# Designing a minibinder against ferredoxin-NADP reductase

Target, ferredoxin-NADP reductase: MFKIVKKQVLNSNVKLMEIDAPYVAKKAEPGQFIILRVNEFGERMPLTIADYDRVKGTITIIFQEVGQTTKLLGALEEGEYILDFVGPLGTASHFNNIKKVAVVGGGLGTAIAYPQAKKLHALGAEVDSIIGFRNEEFILLEDEMKAVSNRLFITTDDGSNGNKGFVTDTLKALIEEGNQYDLVIAIGPLIMMKFVSKLTKEHGIPTIVSMNPVMIDGTGMCGGCRVTVGGLTKFACVDGPDFDGHEVDFDEAIRRQQMYKSEEKDSEHHCKMETMGGNNNA

Starting minibinder, 88 residues: SEERIKEAKAILKELLAKFIKDYQKGDKKAYDDLVKEVKKKLGSLADESFLKDMEYYLEIYIGQLSEKYLDTLADVMEQLVIKKYANQ

The predicted pose of the binder on its target:
Amino acid sequence: MFKIVKKQVLNSNVKLMEIDAPYVAKKAEPGQFIILRVNEFGERMPLTIADYDRVKGTITIIFQEVGQTTKLLGALEEGEYILDFVGPLGTASHFNNIKKVAVVGGGLGTAIAYPQAKKLHALGAEVDSIIGFRNEEFILLEDEMKAVSNRLFITTDDGSNGNKGFVTDTLKALIEEGNQYDLVIAIGPLIMMKFVSKLTKEHGIPTIVSMNPVMIDGTGMCGGCRVTVGGLTKFACVDGPDFDGHEVDFDEAIRRQQMYKSEEKDSEHHCKMETMGGNNNA
Amino acid sequence: SEERIKEAKAILKELLAKFIKDYQKGDKKAYDDLVKEVKKKLGSLADESFLKDMEYYLEIYIGQLSEKYLDTLADVMEQLVIKKYANQ
Repeated sequence: MFKIVKKQVLNSNVKLMEIDAPYVAKKAEPGQFIILRVNEFGERMPLTIADYDRVKGTITIIFQEVGQTTKLLGALEEGEYILDFVGPLGTASHFNNIKKVAVVGGGLGTAIAYPQAKKLHALGAEVDSIIGFRNEEFILLEDEMKAVSNRLFITTDDGSNGNKGFVTDTLKALIEEGNQYDLVIAIGPLIMMKFVSKLTKEHGIPTIVSMNPVMIDGTGMCGGCRVTVGGLTKFACVDGPDFDGHEVDFDEAIRRQQMYKSEEKDSEHHCKMETMGGNNNA
Repeated sequence: SEERIKEAKAILKELLAKFIKDYQKGDKKAYDDLVKEVKKKLGSLADESFLKDMEYYLEIYIGQLSEKYLDTLADVMEQLVIKKYANQ
């Protein structure tokens, strides 16, 4: 049993929780996720670790209430308990000798970008953060991103915050001003990460993207996390979620995302141990 | 106790290392052998609920099982052991 020690509504669809999970918090790293189960009747759900505090023994999760399972989680209050909270899982983000970085977040992808920006800032990197939202109502983690960034740029698609545009427009302007980034990190909608990766490839800038589609909407297991990277089949839940943005086949990923949206309501998850050869002797 | 948790983790890590090797070779008995050895070495700790949890978390790595995930899997197994002792 894992106590909810803080709950915050970030916007109309998005909630933040801090969970008392000292064993997870001891080892958590940016880019990793947990798997939770709200109660004995609920499905297991992967969620990205949005922050951790090793001293308090807490894990922060940020999730969008799009499905029945995420709405069940969002109905819990401070002082209530989550049945299972297991992690850290996935491959930790690895940063080697980064002096200047652009961190690009789109929508809820900002929650995934934040622990990476925080780690890079703590390692002494100069961090320019560019985060984009549909409108000002959906802006999240502004103060948190500001605290871990040398500069923070916020765009809205409709200009409701006073800065209309796409994150790629801002990144392009910063590159053209002569900022020399050792790395660009892009996390958000697939189309955003595709265009950021295209822009950075033209400028020869190493680029990491985070391929986390199922961990944002809480719909279940990694069947939807398949991605083609450098012509090879990879799985975000075990091989990633971080990949080289110049090697990801974004067009295939976008097609797979549309296919899985159509199928997720009607299909069972089939990733079971009986396919490992052990259960065939029964 | 913390010492019993540490012992159980070490046992599970050793058994998982063998399982990963056998699985990578295509041994269709690899999982059944793992379950048998876990029951044998962990006794009453390895009840039906523990084994179902173990199966679920191994499934996450299905198709990609390798030594690179051994430490992660051992840490997950430790959490499952802590859960069992908290319920005793």

The site on the target combined a hydrophobic surface (Ile35, Val86, Leu89, Phe235, Val238), the loop backbone from Gly87 to Gly90, and charged residues such as Lys27, Arg44, Asp84 and Asp239. The starting binder met it mainly with helices 3 and 4 and the loop between them.

Every structure and binding outcome described here was predicted by computation, not measured. Each step altered the best design so far and was compared with it.

## 1. G63P+V76I

Predicted affinity decreased with G63P+V76I, and the starting design stayed. In the binder's loop, Gly63 had made no lasting contact, and Pro63 only grazed target Val238. On helix 4, Val76 had rested against target Val86, whereas Ile76 met target Tyr23 in a different binding pose. Proline restricts the backbone and isoleucine adds bulk, so either could have displaced the binder.

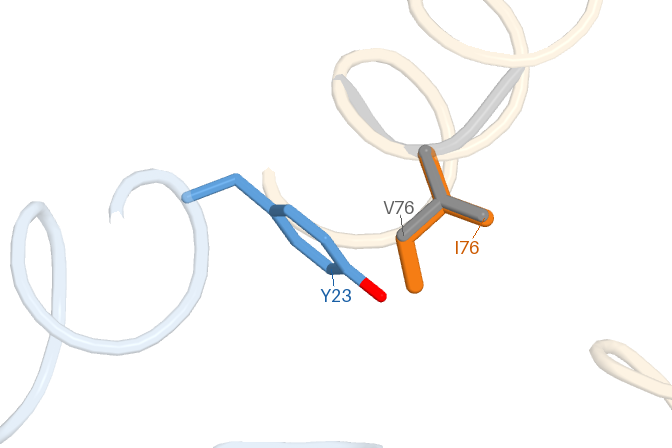
V76I near target Tyr23, with the old binder laid onto the new pose, the old side chain in gray, the new one in orange and the target residue in blue. Throughout, dashed lines are the polar contacts of just the one model drawn; some don't hold up in repeat predictions, and the text doesn't count them.

## 2. L12M+Y56F

L12M+Y56F brought a large decrease in predicted affinity and was dropped. Binder Leu12, on helix 1, had no stable target contact, while Tyr56, on helix 3, lay against target Ile35 and Arg44. The variant could not be placed reliably, so there were no new contacts to show which substitution mattered.

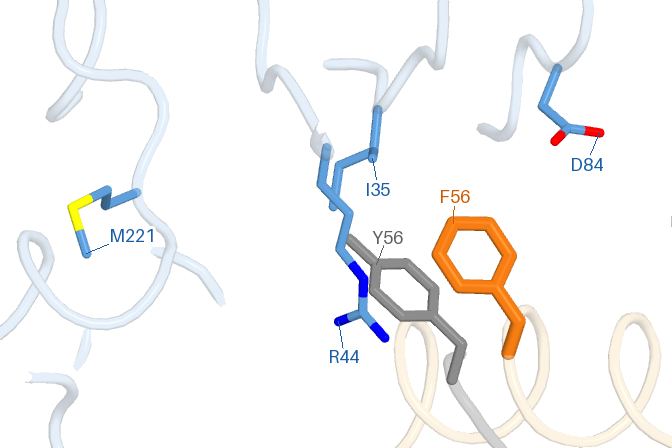
Y56F with target Ile35, Arg44, Asp84 and Met221.

## 3. Y57I+V76Y

With Y57I+V76Y, predicted affinity decreased, and neither was kept. Binder Tyr57, on helix 3, had covered target Ile35 and Val86, but Ile57 held neither. Binder Tyr76 retained target Val86 and hydrogen-bonded to the backbone of Phe85 and Gly87. The pose shifted, and target Arg44 traded its salt bridge with binder Asp53 for one with Glu59. The new bonds may not have repaid the loss of the ring at position 57.

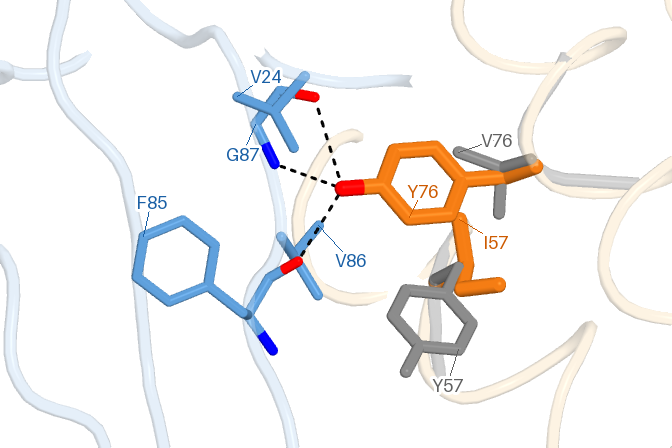
Y57I+V76Y with target Val24, Phe85, Val86 and Gly87, the old binder laid onto the new pose.

## 4. Y69L+V76L

Y69L+V76L, both on helix 4, decreased predicted affinity and was discarded. Binder Tyr69 had touched target Val238 and hydrogen-bonded to its backbone. Leu69, shorter and without a hydroxyl, did neither, which plausibly explained the loss. In the shifted pose, binder position 76 also moved from target Val86 to Leu89.

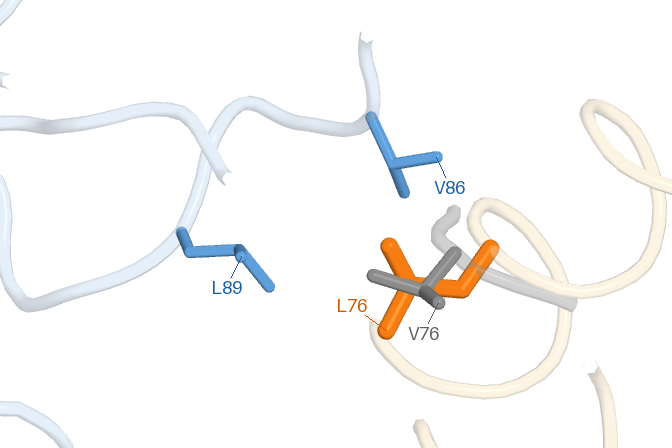
V76L beside target Val86 and Leu89.

## 5. E59G+Y61F

Predicted affinity increased with E59G+Y61F, and both helix 3 substitutions were carried forward. Binder Glu59 had leaned on target Cys271 and Met273, contacts that Gly59 gave up. Binder Tyr61 had touched target Leu89 and Val238, and Phe61 kept only Val238. As the pose shifted, binder Gln64 gained a hydrogen bond to target Asp239.

Removing a charge and a hydroxyl near nonpolar residues may have lowered the cost of shedding water, although neither substitution was tested alone.

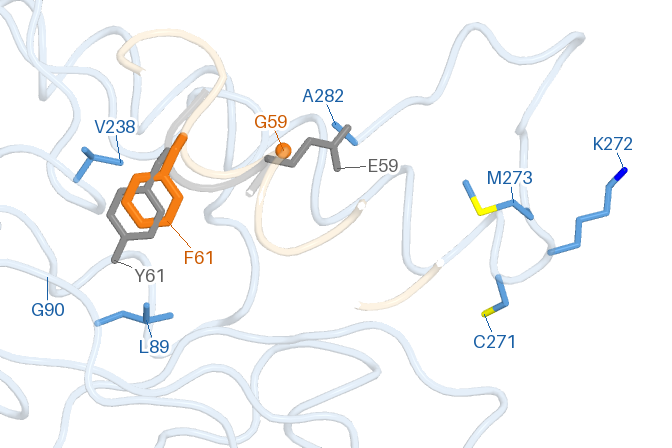
E59G+Y61F with target residues including Leu89, Val238, Cys271 and Met273.

## 6. K29S+Y56F+Q64K+V76T

A decrease in predicted affinity followed K29S+Y56F+Q64K+V76T, so the step 5 design stayed. Binder position 29, on helix 2, had no regular partner before or after, and Phe56 preserved the packing against target Ile35 and Arg44.

The likelier costs lay elsewhere in the shifted pose. In the binder's loop, Lys64 touched target Phe235 and Val238 but lacked glutamine's hydrogen bond to Asp239. Binder Thr76, shaped like valine but more polar, merely brushed target Val86 and Leu89.

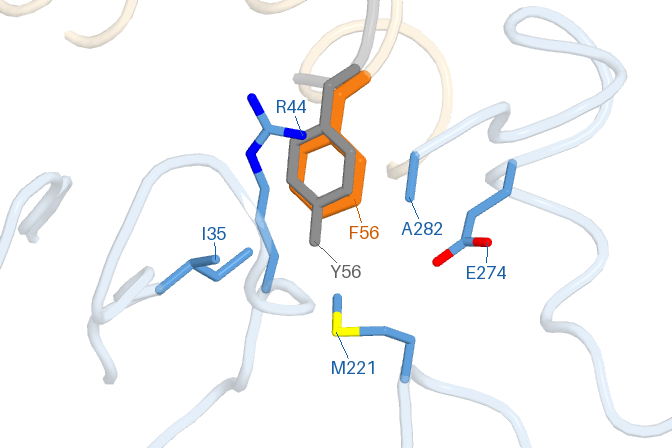
Y56F with target residues including Ile35, Arg44 and Met221.

## 7. V76I+Q79N

V76I+Q79N decreased predicted affinity sharply and was set aside. Binder Ile76 added target Leu89 to its Val86 contact. Further along helix 4, Asn79 kept glutamine's hydrogen bond to the target Gly87 backbone and also touched Tyr23 and Val86.

These local gains did not explain the result. Elsewhere, binder Tyr56 lost target Ile35, and binder Gln64 lost its bond to target Asp239, perhaps because the shorter asparagine strained the fit.

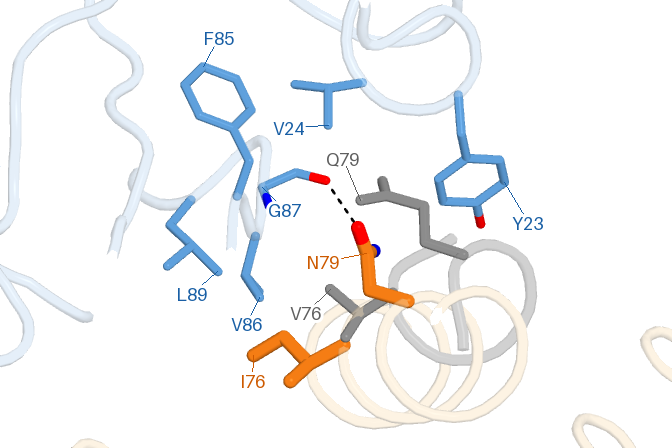
V76I+Q79N with target residues including Tyr23, Val86, Gly87 and Leu89.

## 8. I60A+D75Y

For I60A+D75Y, the decrease in predicted affinity was large, and neither was retained. Binder Ile60, on helix 3, had packed against target Met221, while the small Ala60 found no partner. On helix 4, Tyr75 replaced aspartate's salt bridge to target Lys27 with packing against Tyr23, Lys27 and Pro88 and a hydrogen bond to the Tyr23 backbone.

The pose shifted, and binder Tyr56 and Gln64 lost the same contacts as in step 7. Lost hydrophobic bulk, the lost charge pair or both could have been responsible.

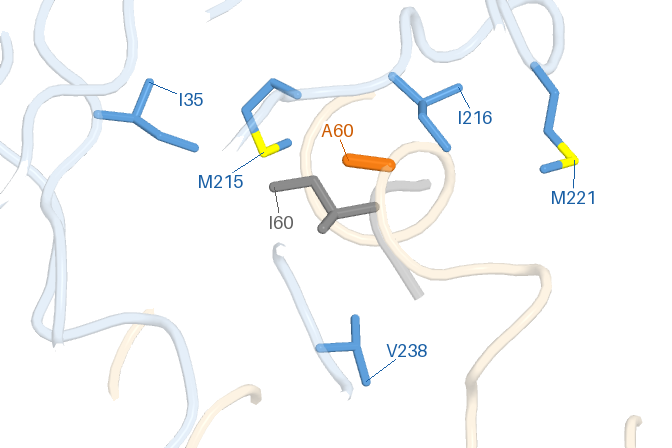
I60A among target Ile35, Met215, Ile216, Met221 and Val238.

## 9. Y69L+K83P

Predicted affinity decreased steeply with Y69L+K83P, which was dropped. Binder Tyr69 had touched target Val238 and bonded to Asp239, while binder Lys83 had formed a salt bridge with target Asp84, close to the like-charged Arg37. No dependable pose emerged for the variant. Beyond removing these side chains, it may have distorted helix 4, since proline cannot donate a backbone hydrogen bond.

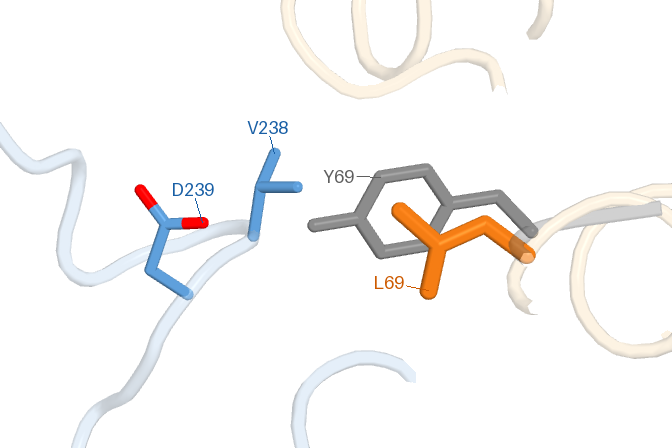
Y69L near target Val238 and Asp239, the variant laid onto the earlier design's pose.

## 10. K9L+Y56D+I60L+F61S

K9L+Y56D+I60L+F61S greatly decreased predicted affinity, leaving the step 5 design in place. The variant's pose was too uncertain to assign contacts. On helix 1, K9L removed a positive charge near target Lys27. The other substitutions altered binder residues that had covered target Ile35, Arg44, Met221 and Val238. Exchanging two rings for small polar groups probably dismantled the hydrophobic face of helix 3.

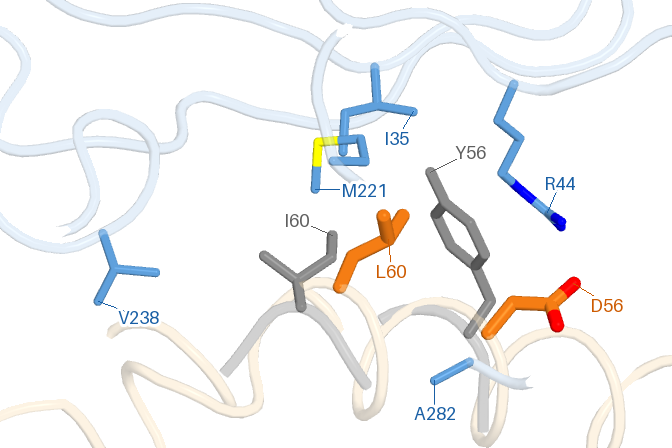
Y56D+I60L near target Ile35, Arg44, Met221 and Val238, the variant laid onto the earlier design's pose.

## 11. Y56F+G63P+Q64N+T72Q

With Y56F+G63P+Q64N+T72Q, predicted affinity increased, making this the best design so far. Binder Phe56 kept target Ile35 and Arg44 and added Met221. In the binder's loop, Pro63 settled against target Phe235, where glycine had offered no contact, and Asn64 left Phe235 but kept the hydrogen bond to Asp239.

On helix 4, Thr72 had scarcely reached target Pro88 and Leu89, whereas the longer Gln72 hydrogen-bonded to the backbone of Pro88 and Gly90. These bonds were a plausible benefit, but no substitution was isolated. Y56F and G63P had both appeared in rejected variants, so their effects may have depended on the surrounding sequence or been masked.

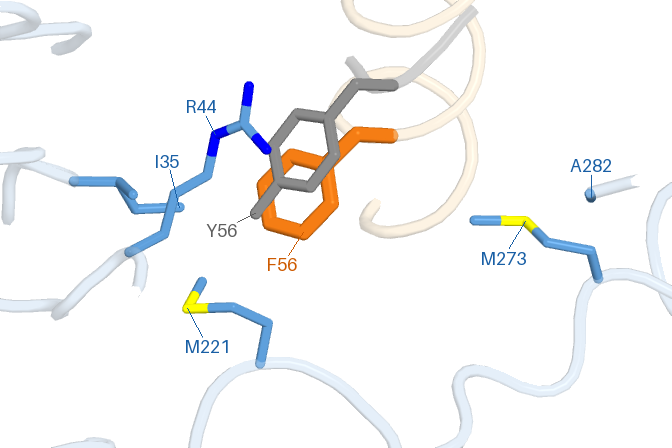
Y56F with target residues including Ile35, Arg44, Met221 and Met273.

## 12. E55A+V76I

E55A+V76I increased predicted affinity and was carried forward. On helix 3, Ala55 gave up glutamate's contact with target Met273. Binder Ile76, one carbon larger than valine, spanned target Leu89 as well as Val86, and binder Lys9 no longer sat near target Lys27.

Fuller packing and less repulsion may have helped. However, Ile76 had made the same contacts in step 7, so they alone did not ensure a gain.

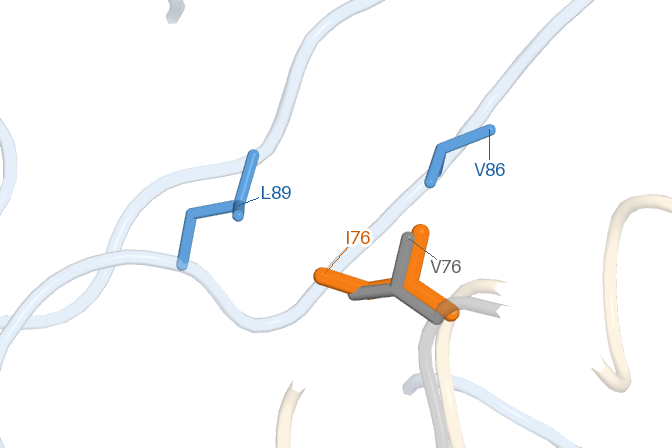
V76I beside target Val86 and Leu89.

## 13. A8L+D71E

After A8L+D71E, predicted affinity decreased, and the step 12 design stayed. Neither binder position, on helices 1 and 4 respectively, consistently touched the target before or after. The effect was presumably indirect: binder Lys9 again approached target Lys27, and binder Tyr57 lost a hydrogen bond to target Arg44.

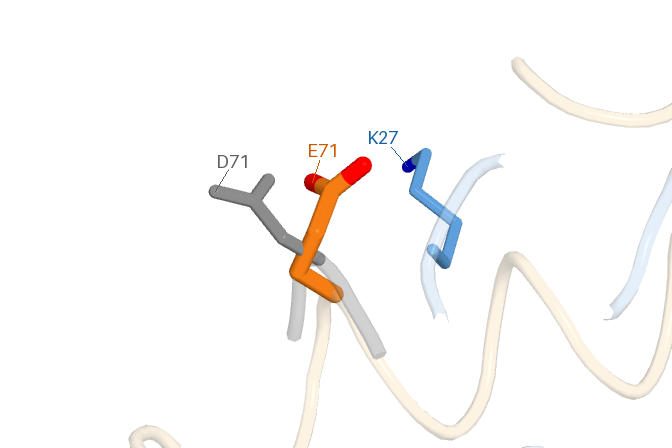
D71E shown with target Lys27.

## 14. F61M+P63A

F61M+P63A led to a decrease in predicted affinity and was not kept. Binder Met61 touched target Leu89, as Phe61 by then did, while Ala63 met target Val238 instead of proline's partner, Phe235. Binder Asn64 switched its hydrogen bond from target Asp239 to the Val238 backbone, and binder Tyr57 lost its bond to target Arg44. Despite some new packing, the more flexible replacements may have positioned their neighbours less well.

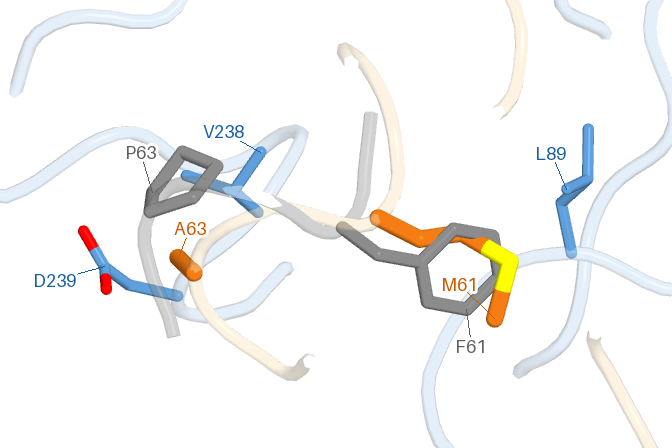
F61M+P63A with target Leu89, Val238 and Asp239, the old binder laid onto the new pose.

## The resulting design and its lessons

The overall best design came from step 12 and carried E55A+Y56F+E59G+Y61F+G63P+Q64N+T72Q+V76I. Its predicted affinity was far above that of the start, and its interface was modelled with confidence.

Final sequence: SEERIKEAKAILKELLAKFIKDYQKGDKKAYDDLVKEVKKKLGSLADESFLKDMAFYLGIFIPNLSEKYLDQLADIMEQLVIKKYANQ

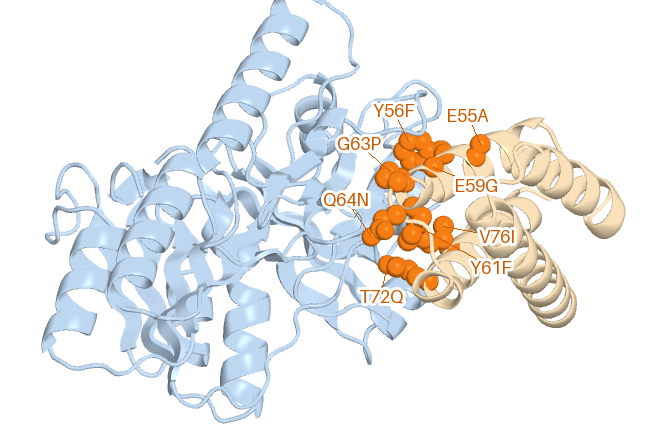
The whole final complex, with the target in pale blue, the binder in pale orange and side chains that differ from the start as orange spheres.

Because substitutions always came in groups, preferences at single positions remained inferences. The predictions favored a hydrophobic binder face, with aromatic rings at 56, 57 and 61 and isoleucines at 60 and 76, over target Ile35, Val86, Leu89 and Cys237. Binder Pro63 and Tyr69 extended it to target Phe235 and Val238.

Around that face, they favored binder amides: Asn64 for target Asp239, and Gln72 and Gln79 for the backbone of the target's Gly87 to Gly90 loop. Binder Asp53, Asp75 and Lys83 paired with target Arg44, Lys27 and Asp84, respectively, while small uncharged residues sufficed at binder positions 55 and 59.

The predictions disfavored variants that removed the binder's rings at 56, 57, 61 or 69, shortened 60 or 79, placed polar groups at 76, replaced Asp75 or put proline into helix 4.